Editing an antibody Fv against a Bradyrhizobium DUF6894 family protein

The starting design was an antibody Fv modelled against a DUF6894 family protein from Bradyrhizobium, with its heavy chain supplying most of the interface. All structures and binding changes described here are computational predictions, not observations.

Target: MTGTNEMLFYIQHPGEVPAEGTDLEGVDFDDVETVLLETADAALAIARDRLEPSTTNVSLEVRSDDGRVGQVTVSVLIERG

Starting design: VH: QVQLVQSGAEVKKPGSSVKVSCKASGGLLILSKFSWVRQAPGQGLEWMGWIDLFARTTNYAQKFQGRVIITADESSNTAYMELNSLKSEDTAVYYCAKEFYPLGRKGKGSHWPRTHIWGQGTMVTVSS VL: DIVLTQTPLSLPVSLGDQASISCRSSQSLLDLFGINRLHWYLQKPGQSPKLLIYKASYRFSGVPDRFSGSGSGTDFTLKISRVEAEDLGVYFCSQDLYKSPETFGAGTKLELK

Here is the predicted structure of the unmutated complex.
Amino acid sequence: MTGTNEMLFYIQHPGEVPAEGTDLEGVDFDDVETVLLETADAALAIARDRLEPSTTNVSLEVRSDDGRVGQVTVSVLIERG
Amino acid sequence: QVQLVQSGAEVKKPGSSVKVSCKASGGLLILSKFSWVRQAPGQGLEWMGWIDLFARTTNYAQKFQGRVIITADESSNTAYMELNSLKSEDTAVYYCAKEFYPLGRKGKGSHWPRTHIWGQGTMVTVSS
Amino acid sequence: DIVLTQTPLSLPVSLGDQASISCRSSQSLLDLFGINRLHWYLQKPGQSPKLLIYKASYRFSGVPDRFSGSGSGTDFTLKISRVEAEDLGVYFCSQDLYKSPETFGAGTKLELK
């Protein structure tokens, strides 16, 4: 169980680009699929803890040194009878 | 390893203000809340408020409304708590605490229930 | 605000004793998923609080299995099966039910007889 190469990723609010010189901590993952799934897991945990009676939305953008990788969105809609 | 490191102890005069910093490392800070909690000597814990870095909102305990300002500098992973119009009864240890949603390697770091970490505390003494 | 009432406020013990600490909430701490948003901390002299039990019954990483939490809704209990010297200190319950201010119990001091 050893990764041979890890890529550095950043998790941010959608559409936000850090100001030049920002000291952001990144996270290492083996590949894009893995970071997107782990980000989805984090988004699900956030949504669960932040449930609203009607609508809960959580969105996170994943970036690498090469630019935008993708975005995860969790939406919960509770409709009453 | 997630750590919260707070600024050093302060001695203040009544009527002045204090601003305590809390720098976080080893986790993704934009995913959670920073809470500020104080403890007067020999007393219990008193929640002051939080900043929700994901929603970018604040919520203050009614007792401190109008005197406390909680902010964050996301570029430096640092949260701040400023308490104004200090009185002797504000003498306390001030803690920051944070719920983290750590991301980790495949299958290893998504254990968010373990994420409520406290800083070391900052003693603020208010005296004439 | 949600009031947490701890009993007892002081609990004298001998090493090796069982100990039991109660926390009662003024309203249910069950969230929308049926998860109890009640947590237990130990604070030793001169230290920040350390998490022991979260969500009523789950031990935090590294916490010995002599600690257990139980209860639901409004009534919660922390138990220590065999008290050791490193367990002495003040125990707090707390709640972080979403949309409510976080609150804490007054604390229970576990101390030697």
């Amino acid at each position: 169980m050893t990764g041979t190469n890890e890529m550095l990723f950043y998790i941010q609010h959608p559409g936000e680009v850090p100001a030049e010189g920002t000291d952001l901590e990144g996270v290492d993952f083996d590949d894009v699929e893995t970071v997107l799934l782990e980000t989805a897991d984090a988004a699900l945990a956030i949504a669960r803890d932040r449930l609203e009676p009607s609508t809960t939305n959580v969105s996170l953008e994943v970036r690498s040194d090469d630019g935008r990788v993708g975005q995860v969105t969790v939406s919960v809609l509770i409709e009453r009878g | 390893q997630v750590q919260l490191v707070q600024s050093g102890a302060e001695v203040k005069k009544p009527g002045s203000s204090v601003k305590v910093s809390c720098k976080a490392s080893g986790g993704l800070l934009i995913l959670s809340k920073f809470s500020w909690v104080r403890q007067a000597p020999g007393q219990g814990l008193e929640w002051m408020g939080w900043i929700d870095l994901f929603a970018r909102t604040t919520n203050y305990a009614q007792k401190f409304q109008g005197r406390v300002i909680i902010t964050a500098d996301e570029s430096s992973n640092t949260a701040y708590m400023e308490l104004n119009s200090l009185k002797s009864e504000d003498t306390a240890v001030y803690y920051c605490a944070k719920e983290f949603y750590p991301l980790g390697r495949k299958g290893k770091g998504s254990h968010w229930p373990r994420t409520h970490i406290w800083g070391q505390g900052t003693m603020v003494t208010v005296s004439s | 605000d949600i009031v947490l009432t701890q009993t007892p406020l002081s609990l004298p013990v001998s090493l090796g004793d069982q100990a039991s600490i109660s926390c009662r909430s003024s309203q249910s701490l069950l969230d929308l998923f049926g998860i109890n948003r009640l947590h237990w901390y130990l604070q030793k002299p001169g230290q920040s609080p350390k998490l022991l039990i979260y969500k009523a019954s789950y031990r935090f990483s590294g916490v010995p299995d002599r600690f257990s939490g139980s209860g639901s809704g409004t009534d919660f209990t922390l138990k220590i099966s065999r008290v050791e010297a490193e367990d002495l200190g003040v125990y707090f319950c707390s709640q972080d039910l979403y949309k409510s201010p976080e609150t804490f119990g007054a604390g229970t001091k576990l101390e030697l007889k």

Numbering runs sequentially along each chain, not by an antibody scheme. Heavy-chain L28, I30, L31 and F54 lay over target strand residues including I11, Q12, V58 and L60, while heavy-chain D52 and R56 formed salt bridges with target R50 and E16. From CDR-H3, Y101 rested against target helix residues A45, I46 and D49, and L103 reached target I11, F29 and E38. Light-chain F33, Y98 and K99 met the target's helix end and following loop, from R48 to E52.

1. There was reason to expect that heavy-chain F54D would weaken binding relative to the starting design. In CDR-H2, the phenylalanine had contacted target H13, R50, V58 and L60, whereas the aspartate candidate could not be placed reliably. A carboxylate probably suited the nonpolar V58 and L60 poorly.

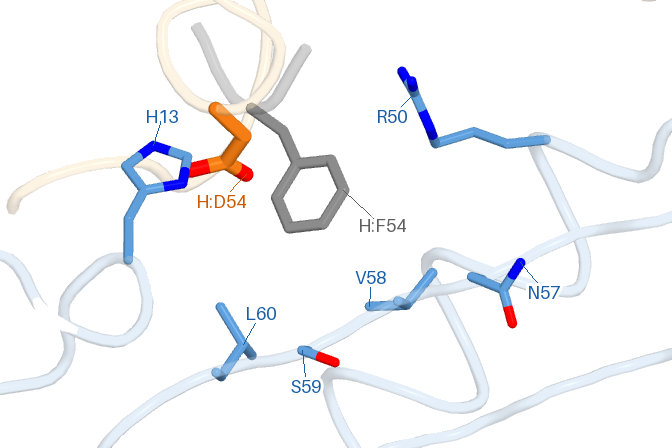
Heavy-chain F54D is overlaid on the earlier pose, with the old side chain gray, the new one orange and target residues, including H13, R50, V58 and L60, blue. Here and below, any dashes link polar atoms that lie close in one sampled model; the discussion ignores those that don't recur across predictions.

2. Given heavy-chain F54L, the model expected improved binding, and this candidate became the running best. Leucine kept the contact with target V58, so a smaller hydrophobic group apparently sufficed. Elsewhere, heavy-chain K23 gained a salt bridge to target D23, and heavy-chain K33 came against target R50 despite their shared positive charge.

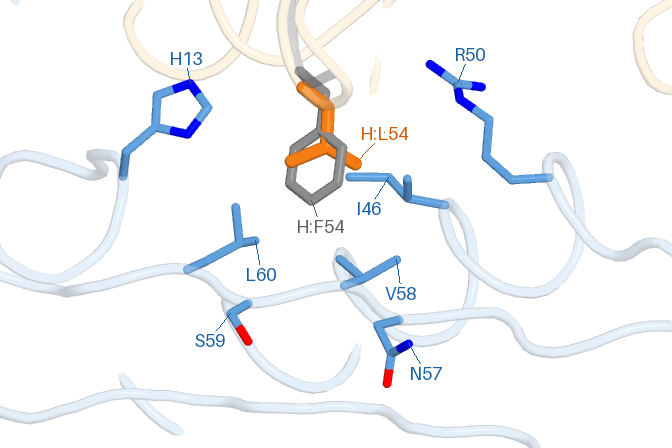
Heavy-chain F54L is shown with target H13, I46, R50, V58 and L60.

3. The predicted effect of light-chain K99Y was roughly neutral, and the running best stood. The CDR-L3 lysine had by then only grazed target E52; tyrosine lay against target L51 and hydrogen-bonded to its backbone. Heavy-chain H111 also picked up target R48 and D49, but the added contacts brought no evident benefit.

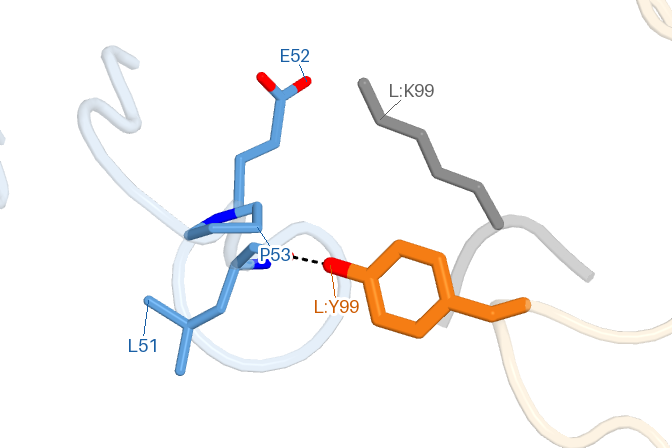
Light-chain K99Y is shown with target L51, E52 and P53.

4. With heavy-chain S32H, binding was predicted to be far poorer than for the running best. The CDR-H1 serine had just brushed target R50, and the histidine candidate had no dependable placement. There may have been too little room for a ring.

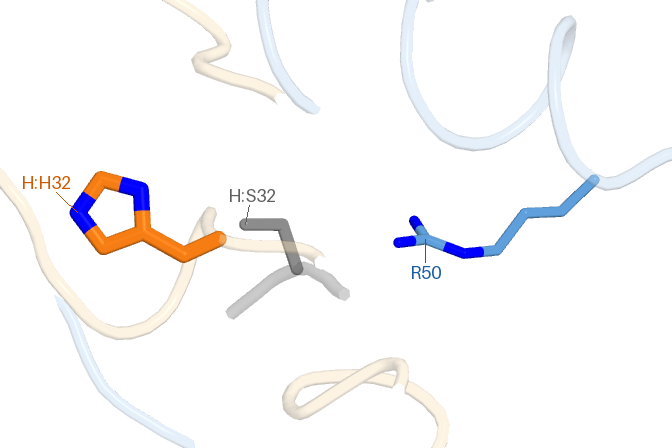
Heavy-chain S32H is shown beside target R50.

5. In silico, heavy-chain L31N and L53G together with light-chain L32A lowered affinity sharply. Heavy-chain L31 had contacted target I11 and L60, heavy-chain L53 had bonded through its backbone to target H13, and light-chain L32 had touched target L51. No trustworthy pose emerged. Lost hydrophobic surface was a plausible cause, but no single edit could be blamed.

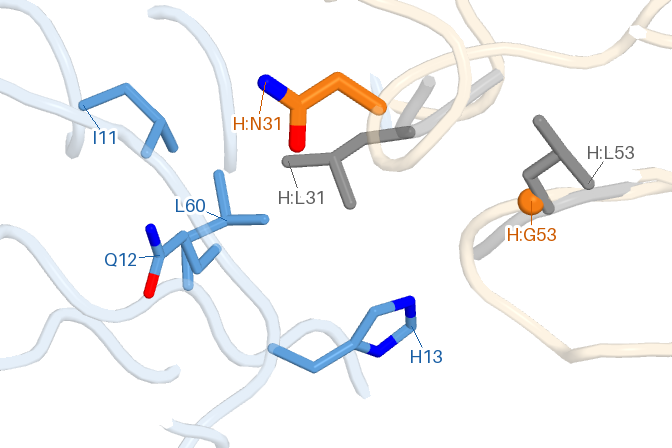
Heavy-chain L31N and L53G are overlaid on the earlier pose with target I11, Q12, H13 and L60.

6. Light-chain F33Q was expected to make binding neither much stronger nor much weaker, and was not kept. Like the CDR-L1 phenylalanine, glutamine lay against target R48 and L51, suggesting that the ring was dispensable, and it added a hydrogen bond to the R48 backbone. Light-chain Y98 gained contact with target R50, while heavy-chain G104 lost its backbone bond to target E38.

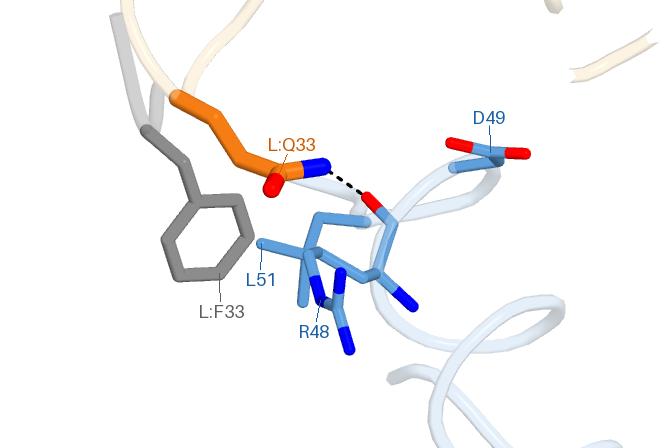
Light-chain F33Q is shown with target R48, D49 and L51.

7. Given heavy-chain L53R, the model expected diminished binding. The backbone hydrogen bond to target H13 persisted, but the arginine side chain found no target partner, and heavy-chain N77 lost its bond to the backbone of target D23. A long, charged side chain may have been a burden where only the backbone engaged.

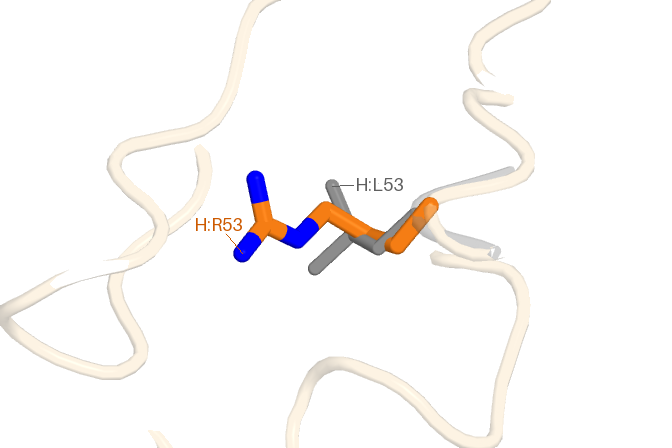
Heavy-chain L53R is shown with no target residue near enough to draw.

8. The computed effect of heavy-chain Y101K was unfavorable. Tyrosine had covered target A45, I46 and D49 and hydrogen-bonded to D49 and R50. Lysine retained only D49, with which it formed a salt bridge. That ion pair apparently could not replace a broad ring lying on the helix.

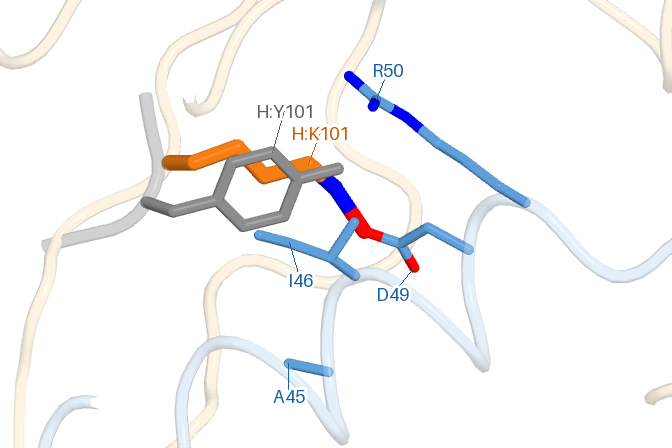
Heavy-chain Y101K is shown with target A45, I46, D49 and R50.

9. With heavy-chain R56A and L103S plus light-chain F33S, predicted binding was poorer. The alanine gave up target H13 and the E16 salt bridge, and heavy-chain S103 let go of target V27, F29 and E38. Light-chain S33 held target R48, bonding to its backbone, but lost L51. The pose shifted, bringing heavy-chain W112 onto target I11 and F29 and taking heavy-chain L54 off V58. The cost could not be divided among the edits.

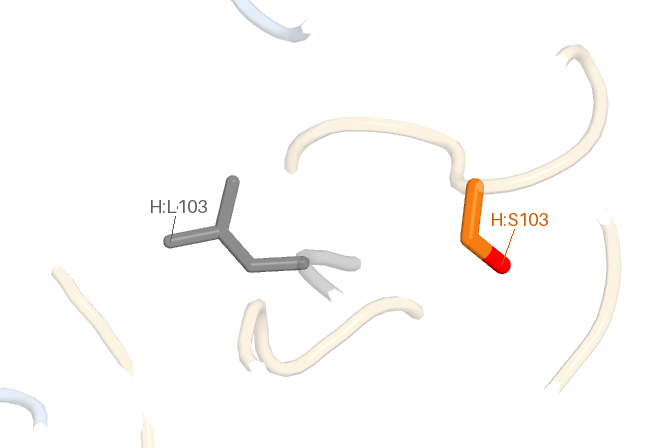
Heavy-chain L103S is shown with the old binder overlaid on the new pose and no target residue within drawing range.

10. In silico, heavy-chain G27Y lowered affinity greatly. The CDR-H1 glycine had made only glancing contact with target E25, and the tyrosine candidate could not be positioned with confidence. So light a contact hardly explained the loss; perhaps the loop needed glycine's small size or backbone freedom.

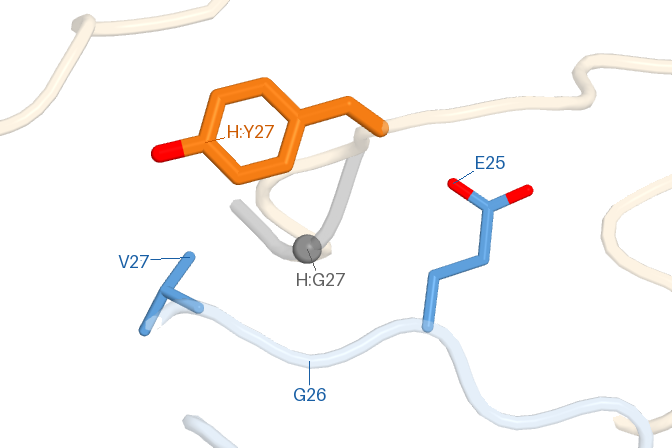
Heavy-chain G27Y is overlaid on the earlier pose with target E25, G26 and V27.

11. There was reason to expect much weaker binding from heavy-chain G27N, L31T and D52R together. The original residues had respectively skimmed target E25, contacted I11 and L60, and paired with R50; the candidate's pose was uncertain. Replacing the acidic partner of target R50 with another arginine could well have been repulsive, though either CDR-H1 edit might also have done the damage.

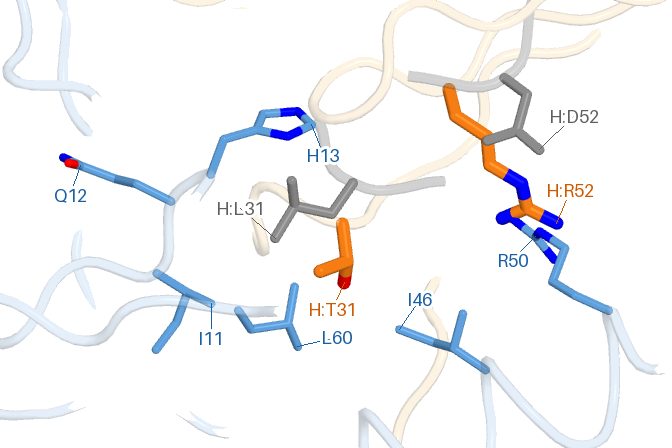
Heavy-chain L31T and D52R are overlaid on the earlier pose with target I11, I46, R50 and L60.

12. Given heavy-chain W112F, the model expected essentially unaltered binding, and the running best stood. Neither ring made persistent contact with the target from this CDR-H3 position, which probably explained the indifference.

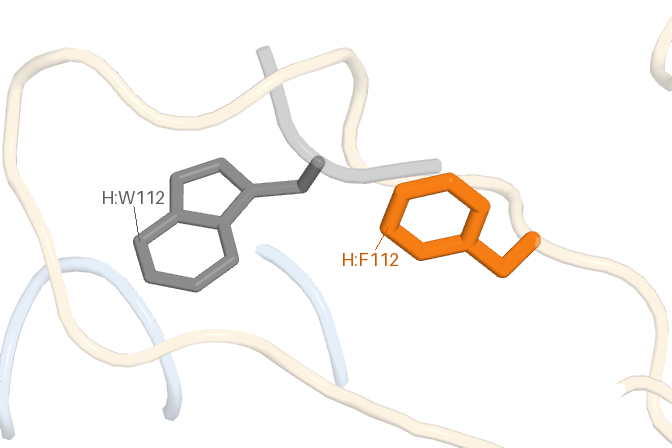
Heavy-chain W112F is shown with the old binder overlaid on the new pose and no target residue close enough to draw.

13. The predicted effect of heavy-chain L31I was unfavorable. Leucine had rested on target I11 and L60, whereas isoleucine only skirted I46 and R50, and heavy-chain L54 lost target V58. Since the two are isomers, shape seemed to matter beyond hydrophobicity, with branching next to the backbone fitting less well.

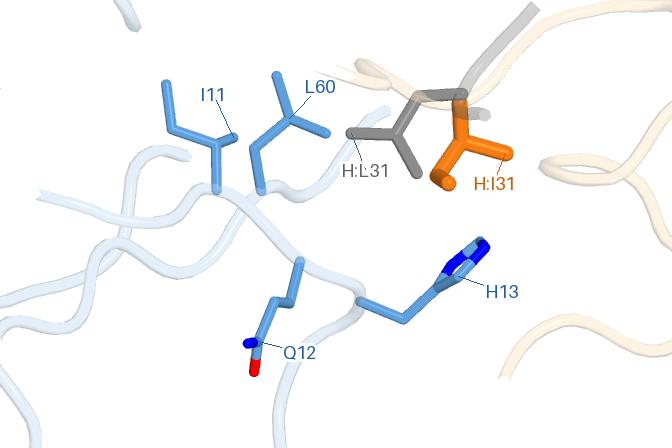
Heavy-chain L31I is shown with target I11, Q12, H13 and L60.

14. With heavy-chain K33R and R105S plus light-chain F33L, binding was predicted to be better, and all three entered the running best. Heavy-chain R33 touched target R50 more lightly than lysine had, possibly easing repulsion, while heavy-chain S105 gave up a salt bridge to target E38. Light-chain L33 preserved the contacts with target R48 and L51. Light-chain L32 gained target P53, and heavy-chain N77 lost its bond to target D23. No edit could be credited alone.

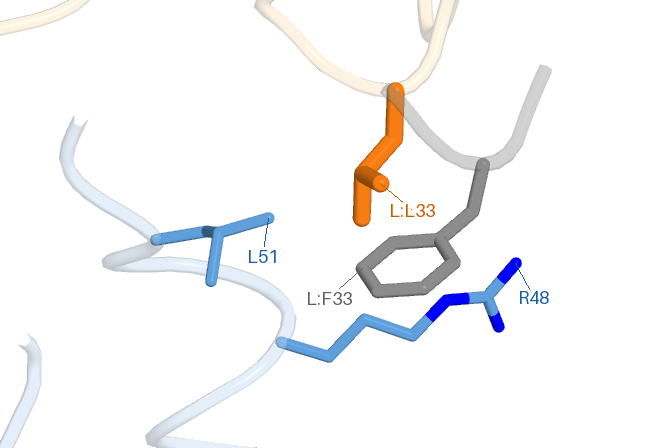
Light-chain F33L is shown with target R48 and L51.

15. In silico, light-chain L33R lowered affinity relative to the new running best. Arginine still lay against target R48 and L51 but put a positive charge beside R48, a likely source of repulsion. Heavy-chain Y101 also lost target A45, and light-chain L32 lost target P53.

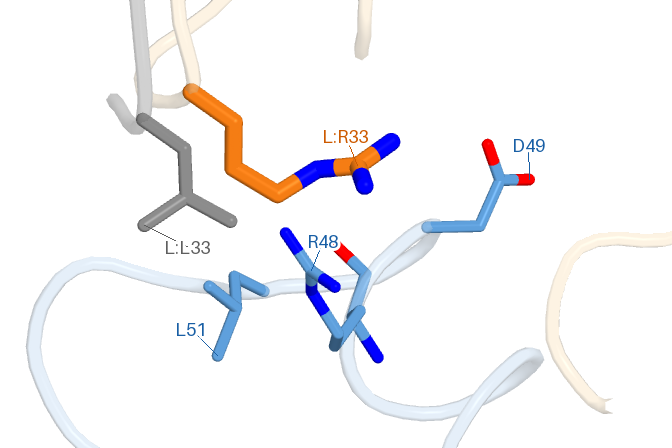
Light-chain L33R is shown with target R48, D49 and L51.

16. Heavy-chain W112Q was expected to leave binding about the same, and was not kept. Tryptophan had held no lasting contact, and glutamine scarcely reached target D49. Tolerance of both aromatic and polar replacements suggested that this side chain contributed little.

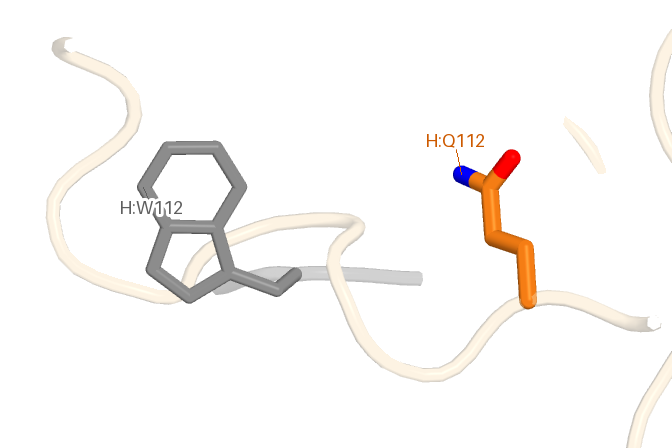
Heavy-chain W112Q is shown with the old binder overlaid on the new pose and no target residue in drawing range.

17. Given heavy-chain L53G, the model expected improved binding, and this candidate became the running best. Glycine kept the backbone hydrogen bond to target H13, and neighboring heavy-chain L54 added its own, perhaps because the loop could settle differently. Light-chain Y98 gained target R50 and E52, although heavy-chain L54 left R50 and heavy-chain G26 and G27 lost backbone bonds to target E25. This pointed suspicion for candidate 5 toward its other edits, though the background differed.

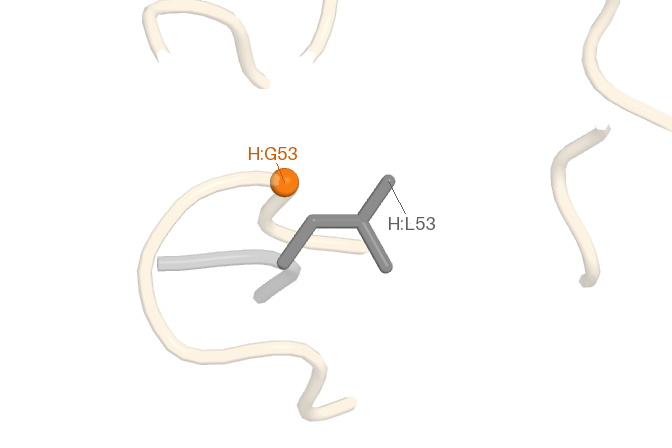
Heavy-chain L53G is shown with no target residue close enough to draw.

18. The computed effect of heavy-chain G107R was about nil, and the running best stood. This CDR-H3 glycine no longer had a stable target contact, and arginine only brushed target E38. Heavy-chain G104 lost its backbone bond to that same glutamate.

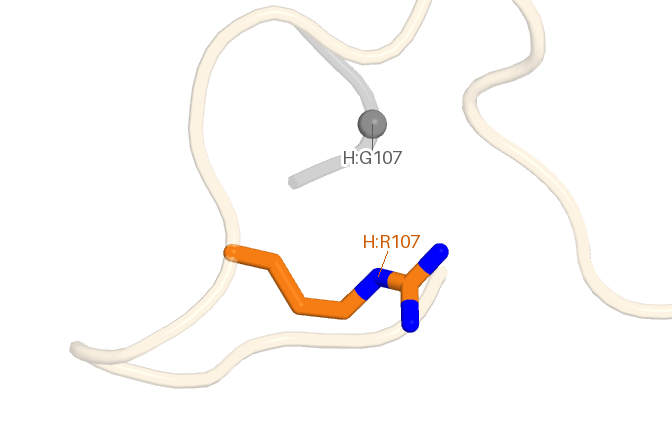
Heavy-chain G107R is shown with the old binder overlaid on the new pose and no target residue near enough to draw.

The overall best was candidate 17, carrying heavy-chain K33R, L53G, F54L and R105S and light-chain F33L. It was predicted to bind far better than the starting design, with moderate confidence in its modelled interface.

Final design: VH: QVQLVQSGAEVKKPGSSVKVSCKASGGLLILSRFSWVRQAPGQGLEWMGWIDGLARTTNYAQKFQGRVIITADESSNTAYMELNSLKSEDTAVYYCAKEFYPLGSKGKGSHWPRTHIWGQGTMVTVSS VL: DIVLTQTPLSLPVSLGDQASISCRSSQSLLDLLGINRLHWYLQKPGQSPKLLIYKASYRFSGVPDRFSGSGSGTDFTLKISRVEAEDLGVYFCSQDLYKSPETFGAGTKLELK

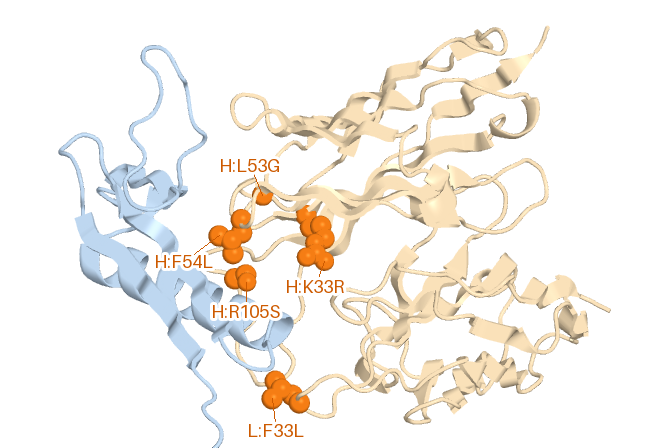
The whole final complex is shown with the target pale blue, the binder pale orange and the side chains that differ from the start as orange spheres.

Against this target, the predictions favored well-fitted hydrophobic side chains over the strands. Heavy-chain L28, I30, L31, L54 and L103 together covered target I11, V27, F29, V58 and L60, with leucine preferred to isoleucine at 31 and to phenylalanine at 54. On the helix they favored heavy-chain Y101, which combined a ring against target A45 and I46 with a hydrogen bond to D49. Glycine suited heavy-chain 53, where the backbone engaged target H13. Light-chain L32 and L33 covered target L51, and position 33 appeared to tolerate several uncharged side chains. Salt bridges joined heavy-chain D52, R56 and K108 to target R50, E16 and E38, and light-chain K55 and K99 to target D49 and E52, although none was shown to be individually necessary.

The predictions disfavored aspartate at heavy-chain 54, lysine at heavy-chain 101, arginine at heavy-chain 53 or light-chain 33, and rings in place of the small heavy-chain G27 and S32. They were largely indifferent to the edits tried at heavy-chain 107 and 112 and light-chain 99.